# Tuning a minibinder against calcium and integrin-binding family member 2

The target is calcium and integrin-binding family member 2.

Target sequence: LFLSLCSFLQENPFRHRIVEVFSEDGQGNMSFNDFVDMFSALCETAPRELKTIYAFKIYDFNVDNFLCKEDLEKTLNRLTKGELTPEEVNLVCSKAMEEADLDGDSKLSFSDFENMISKAPDFLSTFHLRI

Starting binder sequence: SRLEREVARLFAKFRRDIRAFQRFATRTIRRAIKAGASGSTLAKTFFSLFFRFLNLRGRQAKEVLEAIANH

A model of the two together, with the target as the first chain:
Amino acid sequence: LFLSLCSFLQENPFRHRIVEVFSEDGQGNMSFNDFVDMFSALCETAPRELKTIYAFKIYDFNVDNFLCKEDLEKTLNRLTKGELTPEEVNLVCSKAMEEADLDGDSKLSFSDFENMISKAPDFLSTFHLRI
Amino acid sequence: SRLEREVARLFAKFRRDIRAFQRFATRTIRRAIKAGASGSTLAKTFFSLFFRFLNLRGRQAKEVLEAIANH
Repeated sequence: LFLSLCSFLQENPFRHRIVEVFSEDGQGNMSFNDFVDMFSALCETAPRELKTIYAFKIYDFNVDNFLCKEDLEKTLNRLTKGELTPEEVNLVCSKAMEEADLDGDSKLSFSDFENMISKAPDFLSTFHLRI
Repeated sequence: SRLEREVARLFAKFRRDIRAFQRFATRTIRRAIKAGASGSTLAKTFFSLFFRFLNLRGRQAKEVLEAIANH
């Protein structure tokens, strides 16, 4: 059973960050309780505010408490399995940074990220999408 | 075991669903670019896709927890 839970995590394109965020022992290991904590924080019924906190941590690949353009580029490539061209990735990530970076310092604080998320809550629902 | 086989079947489905999401995300971004979407729209589209992915993984996690609970 535990090995099956480890396999579930292996299918996540963000698995390295998830392990670093949720692993209580800090050694890259996931206990059963760590999996339960991860599932509880990320389940569809979890509060949006809690999901926003964990999304920011997962996006922060270099763990400096800011999101830079490179973090956004890594995220977009993982969400699309690298199928976007470098030009497409740069265009989207540049526009995302410009829109969200209120201070103009080329990095997003948690407050910048939270503000951007509040502007885009159910945007995709207007396309009648199913997941 | 029976539980292990059931979880393995779920994971095969999850892999297909993740890949389907990735194709959807690619198509959605490309459609927005082709349509001349504003920077605001591109940014909202990008961050909304990430939230949608988290919700997909959350639903998949719930299915695993339910399979364990029914064991």

All structures here are computed models, so every effect on binding is a prediction rather than a measurement.

## 1. F21T+L65Y

F21T+L65Y is predicted to leave binding about the same, so the starting design remains the incumbent. Binder Phe21 only grazes target Leu79, leaving threonine little to lose. At binder position 65, tyrosine trades one aromatic partner, target Phe39, for another, Phe32.

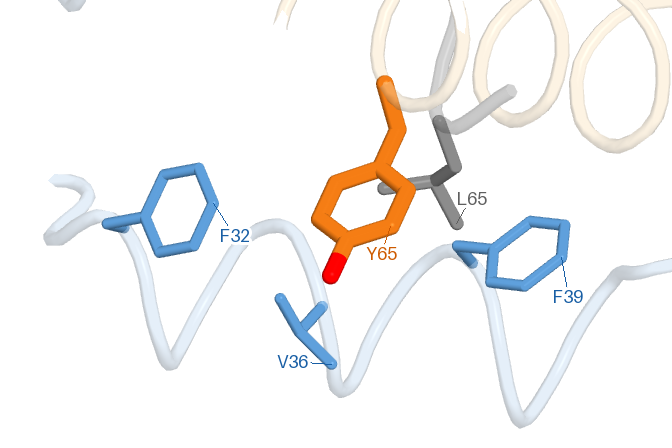
L65Y is shown with the old side chain in gray, the new one in orange, and target Phe32, Val36 and Phe39 in blue. The close-ups each come from a single predicted structure, whose polar contacts are dashed; the text goes by what most predictions agree on, which may be fewer bonds.

## 2. E4K+R19K

No real change in binding is predicted for E4K+R19K. Binder position 4 has no stable partner with either charge. Replacing binder Arg19 removes a salt bridge to target Glu83 but also eases a close approach to the like-charged target Lys81, and these effects may cancel.

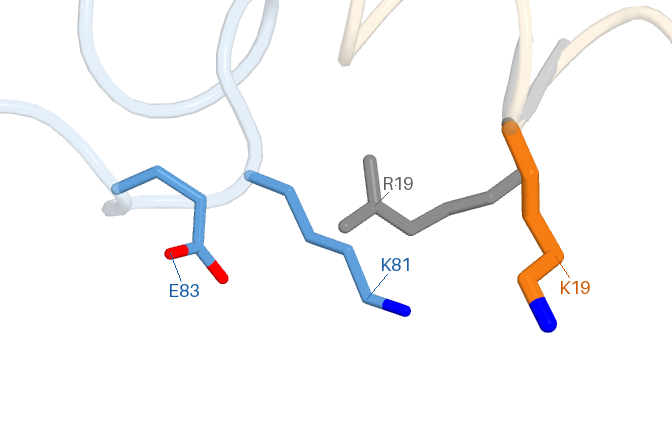
R19K is shown beside target Lys81 and Glu83.

## 3. A25N+F53Y

The A25N+F53Y candidate is predicted to bind much like the incumbent. Binder Asn25 hydrogen-bonds to the backbone of target Leu79, while binder Tyr53 keeps the old ring's packing and bonds to target Asn12. Polar groups must shed water to form such bonds, which may offset the gain.

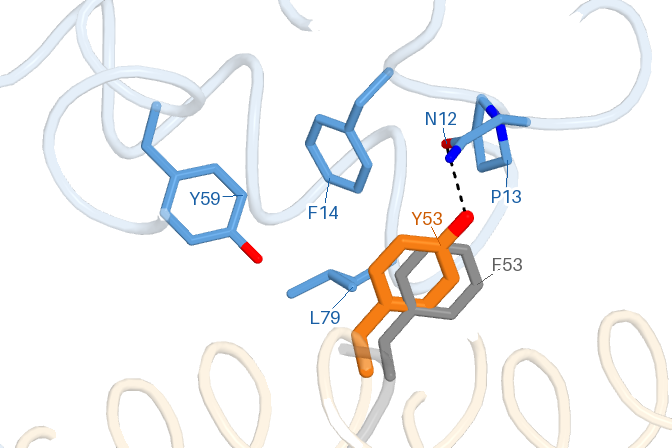
F53Y appears with target Asn12, Pro13, Phe14 and Leu79.

## 4. R30H+V64I

With R30H+V64I, predicted binding holds steady. Binder His30 still touches target Leu84, but replaces arginine's salt bridge to target Glu88 with a hydrogen bond and loses the bond to the target Glu83 backbone. Binder Ile64 leaves target Phe8. The contacts do not explain why these losses are tolerated.

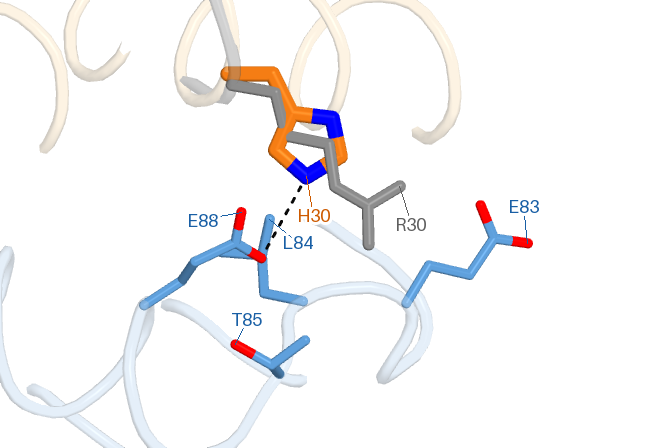
Target Glu83, Leu84 and Glu88 are drawn around R30H.

## 5. F14R+F46I

F14R+F46I is predicted to have little effect on binding. Binder Arg14 lies against target Phe8, as phenylalanine does. The smaller binder Ile46 retains target Val92 and Ala96 but no longer reaches Leu72, Thr75 or Leu76. New contacts elsewhere, including a hydrogen bond from binder Ser40 to target Glu99, may compensate.

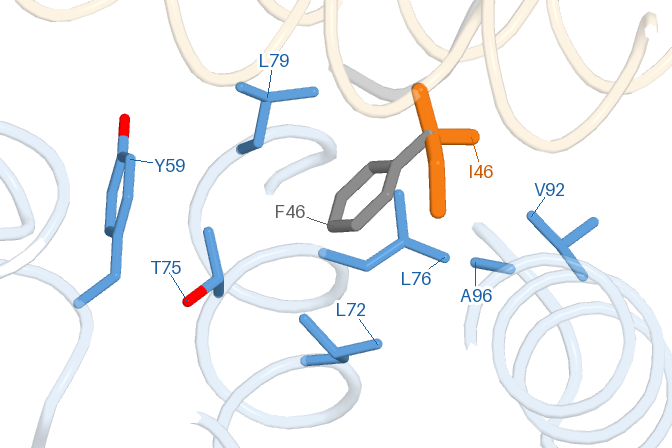
F46I is shown among target Leu72, Thr75, Leu76, Val92 and Ala96.

## 6. K44F+R59N

Binding is predicted to stay level with K44F+R59N. Binder Phe44 adds target Met116 to lysine's partners, target Lys119 and Ala120, without evident benefit. At binder position 59, arginine and asparagine both merely brush target Glu44.

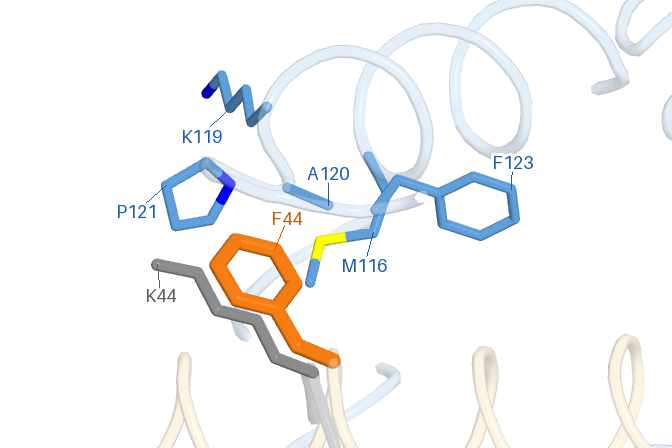
K44F appears beside target Met116, Lys119 and Ala120.

## 7. R15K+F24L

R15K+F24L is predicted neither to improve nor to impair binding. Binder Lys15 conserves the positive charge and the salt bridge to target Glu11. Binder Leu24 loses the ring's contact with target Leu129, suggesting that this touch near the target's chain end matters little.

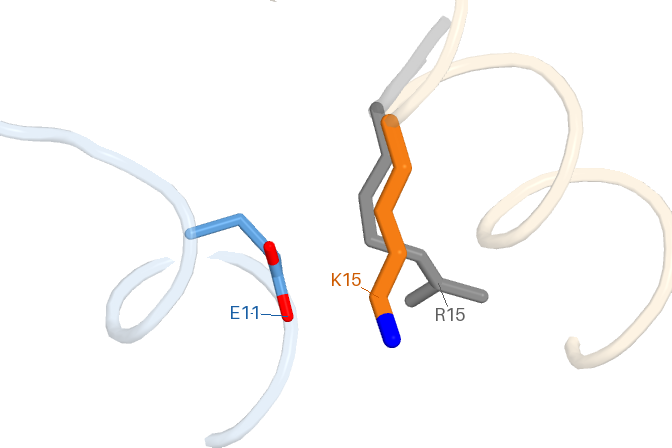
R15K is drawn with target Glu11.

## 8. K44I+A61F

For K44I+A61F, predicted binding is essentially unchanged. Binder Ile44 exchanges target Lys119 for Met116 and Phe123. Binder Phe61 reaches beyond target Phe39 to Leu5 and Phe8. There seems to be room for more hydrophobic bulk, but no clear reward.

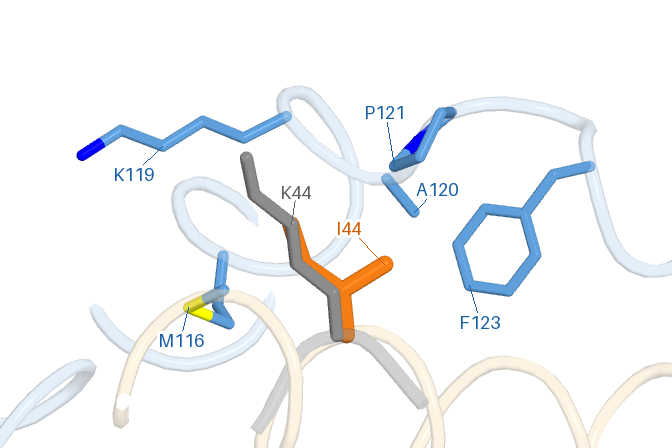
K44I is shown with target Met116, Lys119, Ala120 and Phe123.

## 9. F53V+Q60F

The F53V+Q60F candidate roughly matches the incumbent in predicted binding. Binder Val53 keeps target Leu79 but gives up the target loop residues Pro13 and Phe14. Binder Phe60 keeps target Phe8 and adds Phe39, so packing gained at one site may balance packing lost at the other.

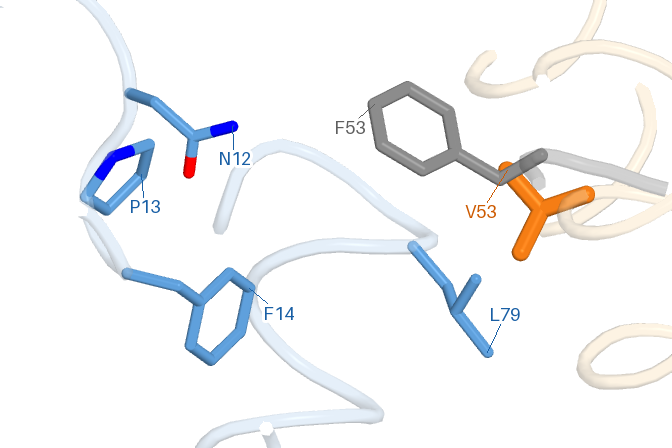
Target Pro13, Phe14 and Leu79 are drawn around F53V.

## 10. R19E+A61L

R19E+A61L is predicted to make little difference to binding. The charge reversal at binder position 19 switches its salt bridge from target Glu83 to Lys81, as this loop offers both charges. Binder Leu61 adds target Phe8 to Phe39. The starting design is still the incumbent.

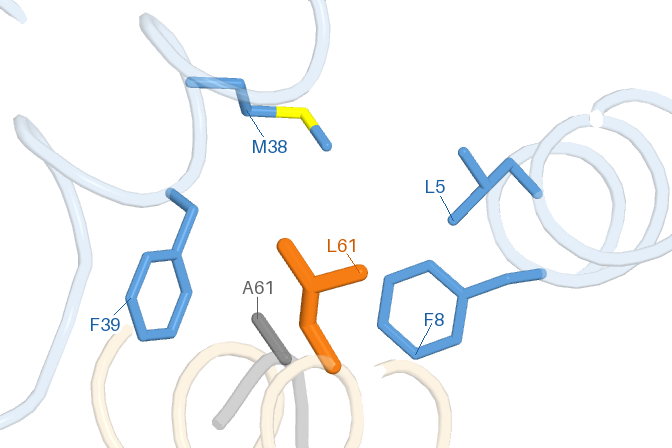
A61L appears among target Leu5, Phe8, Met38 and Phe39.

## 11. F50Q+F51M

F50Q+F51M is predicted to improve binding, and both mutations enter the new incumbent. Two neighboring rings on the binder's second helix become flexible chains. Binder Gln50 gives up target Phe14 and Ala55, keeps Tyr59 and Leu79, and gains Thr75, along with a backbone hydrogen bond to target Tyr59. Binder Met51 retains target Lys51 and Ile117 while releasing Arg48 and Thr52.

Nearby, binder Phe47 now reaches target Ala100 and Leu108, and binder Phe46 reaches target Leu79. Less bulk may let the helix settle better against this hydrophobic surface, though neither mutation can be credited alone.

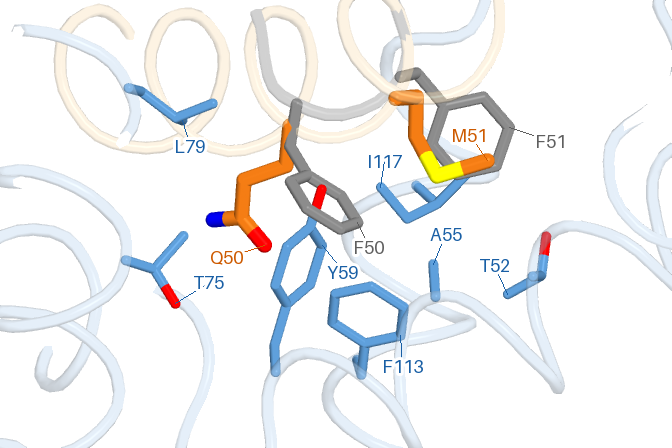
F50Q+F51M is shown with target Thr52, Ala55, Tyr59, Thr75, Leu79 and Ile117.

## 12. A25L+R30K

A25L+R30K is predicted to impair binding and is dropped. Binder Leu25 rests against target Leu79, which alanine only skims. Binder Lys30 preserves the salt bridge to target Glu88 but loses the hydrogen bond to the target Glu83 backbone. Binder Gln22, Ile29 and Phe46 also lose target Thr80, Val92 and Leu79, respectively. Since candidate 4 tolerates losing the same backbone bond, crowding by leucine is a plausible but unproven cause.

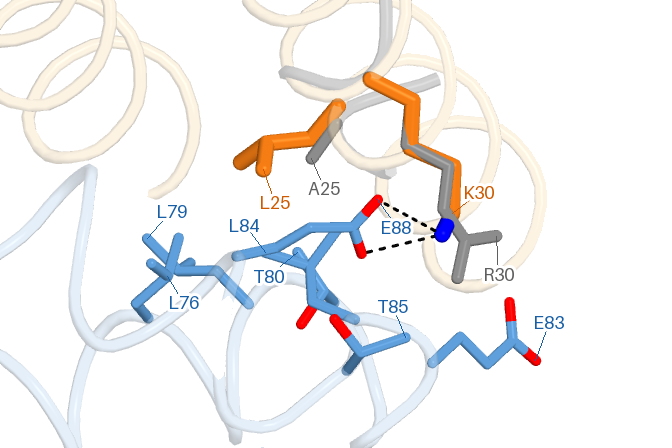
A25L+R30K appears beside target Leu79, Thr80, Glu83 and Glu88.

## 13. F47D+L65M

The pair F47D+L65M is predicted to impair binding, so the incumbent stands. Binder Phe47 occupies a hydrophobic pocket formed by target Ala96, Ala100, Leu108, Phe113, Met116 and Ile117. Aspartate keeps only target Met116 and Ile117 and brings a charge into nonpolar surroundings. That is the likelier cause, since binder Met65 preserves leucine's contact with target Phe39.

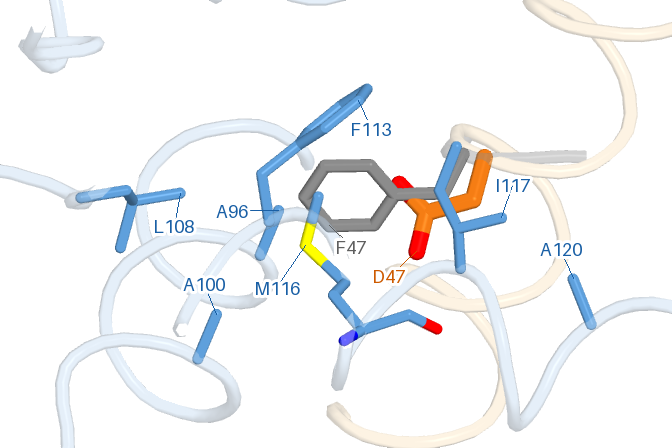
F47D is drawn among target Ala100, Leu108, Phe113, Met116 and Ile117.

## 14. Q50M+R57V

Q50M+R57V is predicted to improve binding, and both mutations are carried forward. Binder Met50 keeps target Thr75 and the backbone hydrogen bond to target Tyr59, while trading target Leu79 for Phe113. Binder Arg57 lies along target Phe8, Glu11 and Asn12, bonding to the Phe8 backbone, whereas valine meets target Ile18 and Leu42. Binder Leu54 also gains target Ile58. Both new side chains are nonpolar and find nonpolar partners, which probably helps, but their contributions cannot be separated.

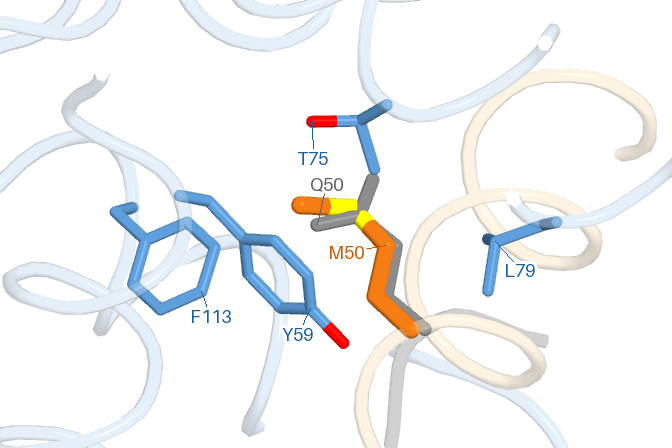
Q50M is shown with target Tyr59, Thr75, Leu79 and Phe113.

## 15. F14I+T45V

Against the new incumbent, F14I+T45V is predicted to leave binding much as it is. Binder Ile14 keeps target Phe8 and adds Glu11, while binder Val45 keeps target Phe123 and adds Phe127. Binder Ser48 loses its hydrogen bond to the target Pro121 backbone, possibly offsetting these gains.

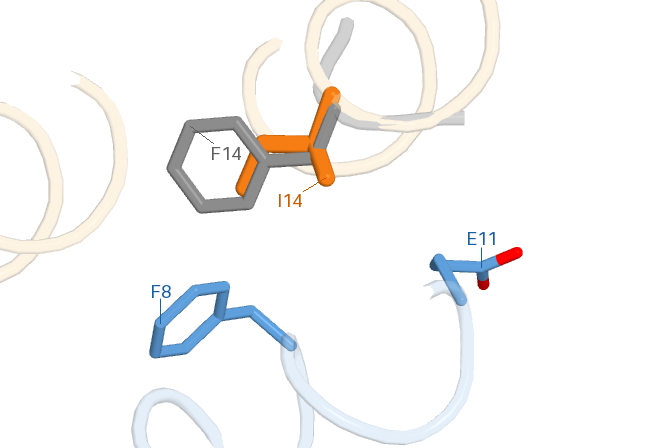
F14I appears beside target Phe8 and Glu11.

## 16. Q22Y+A61L

Predicted binding hardly moves with Q22Y+A61L. Binder Tyr22 gains target Pro13 but forfeits glutamine's hydrogen bond to the target Arg78 backbone. Binder Leu61 adds target Phe8 and Met38. As in candidates 8 and 10, extra packing at this position brings no evident advantage.

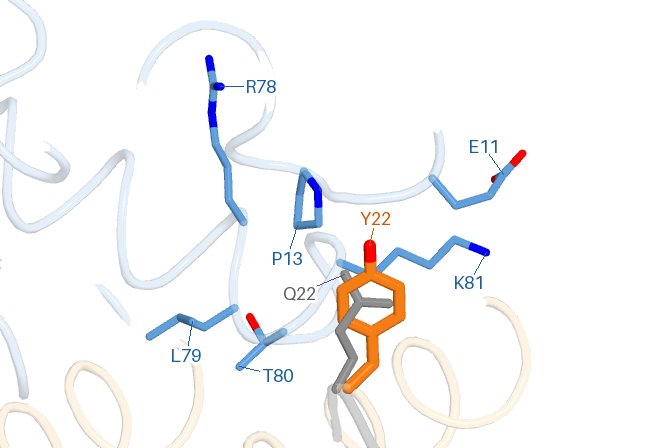
Q22Y is drawn with target Pro13, Arg78, Leu79, Thr80 and Lys81.

## 17. Q22E+F53E

Q22E+F53E is predicted to be neutral for binding. Binder Glu22 retains only target Lys81. Binder Glu53 loses target Pro13 but hydrogen-bonds to target Asn12 and still touches Phe14 and Leu79. A polar partner may explain why a charge is tolerated here.

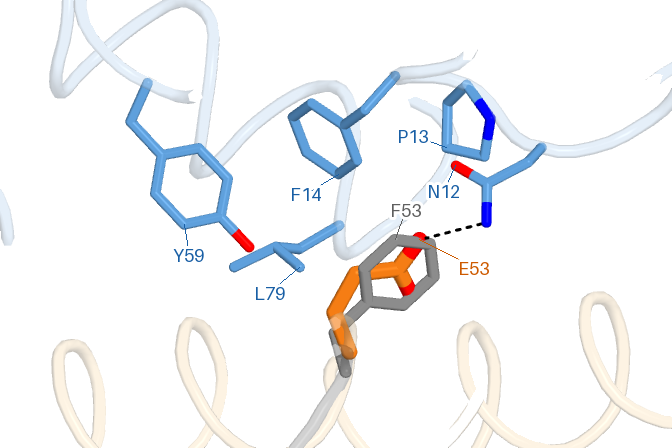
Target Asn12, Pro13, Phe14 and Leu79 are shown around F53E.

## 18. K44Y+F46L

No appreciable shift in binding is predicted for K44Y+F46L. Binder Tyr44 swaps target Pro121 for Met116. Binder Leu46 holds target Leu72, Leu76 and Val92 but loses Thr75, Leu79 and Ala96. Together with candidate 5, this suggests that an aliphatic side chain can stand in for the ring.

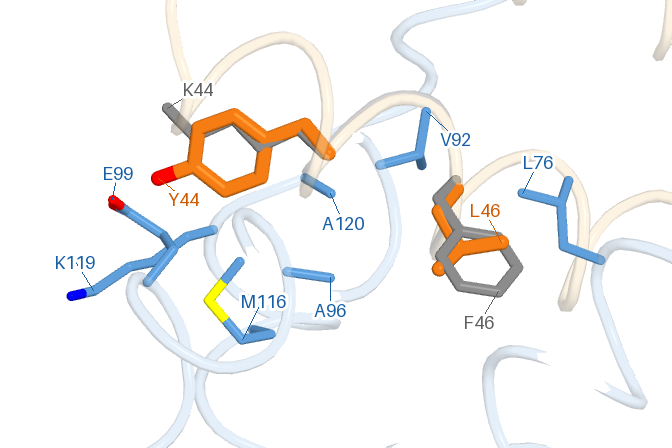
K44Y+F46L appears with target Leu76, Val92, Ala96, Met116 and Lys119.

## 19. S40N+M51Y

The S40N+M51Y candidate is predicted to bind about as well as the incumbent, which stays. Binder Asn40 forms a hydrogen bond to target Glu99, and binder Tyr51 trades target Ala55 for Arg48. A ring thus seems acceptable at binder position 51, which cautions against attributing candidate 11's result to its removal.

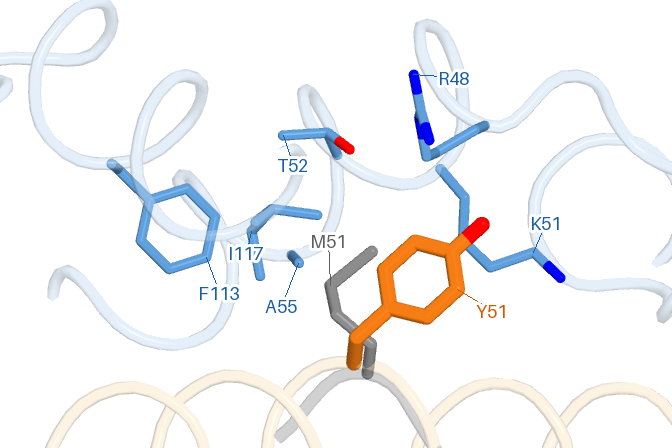
M51Y is shown among target Arg48, Lys51, Ala55 and Ile117.

## The final design and what the target favors

The best design is candidate 14, which carries F50M+F51M+R57V relative to the start. It is predicted to bind far better than the starting design, and its interface is modeled with confidence.

Final binder sequence: SRLEREVARLFAKFRRDIRAFQRFATRTIRRAIKAGASGSTLAKTFFSLMMRFLNLVGRQAKEVLEAIANH

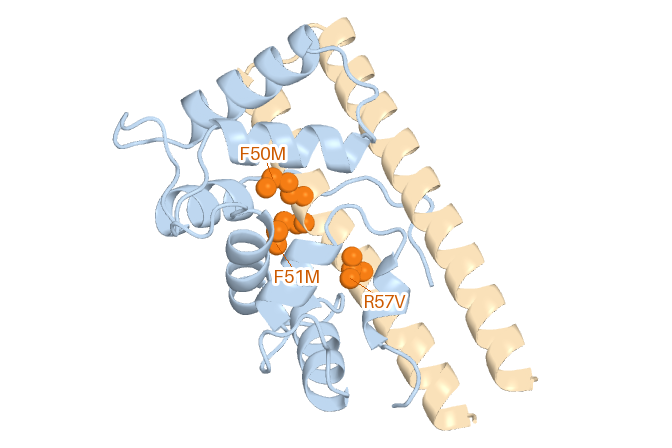
The final complex shows the target in pale blue and the binder in pale orange, with the F50M+F51M+R57V side chains as orange spheres.

The predictions favor a hydrophobic face on the binder's second helix. Binder Phe47 fills the pocket around target Leu108 and Phe113, and binder position 46 accepts phenylalanine, leucine or isoleucine near target Val92. The favored combination has flexible methionines at binder positions 50 and 51, although 51 also accepts tyrosine, and a small nonpolar valine at 57 facing target Ile18 and Leu42.

On the first helix, binder Ile29 adds nonpolar packing, while binder Gln22, Thr26 and Arg30 make polar contacts along target Arg78 to Glu88. Some of these contacts appear replaceable.

The predictions argue against a charge at binder position 47 and against combining leucine at 25 with lysine at 30, with the caveat that every mutation comes in a pair. Extra hydrophobic bulk at binder positions 44 and 61, or additional peripheral hydrogen bonds, brings no predicted gain. A good nonpolar fit at the center appears to matter more than adding contacts.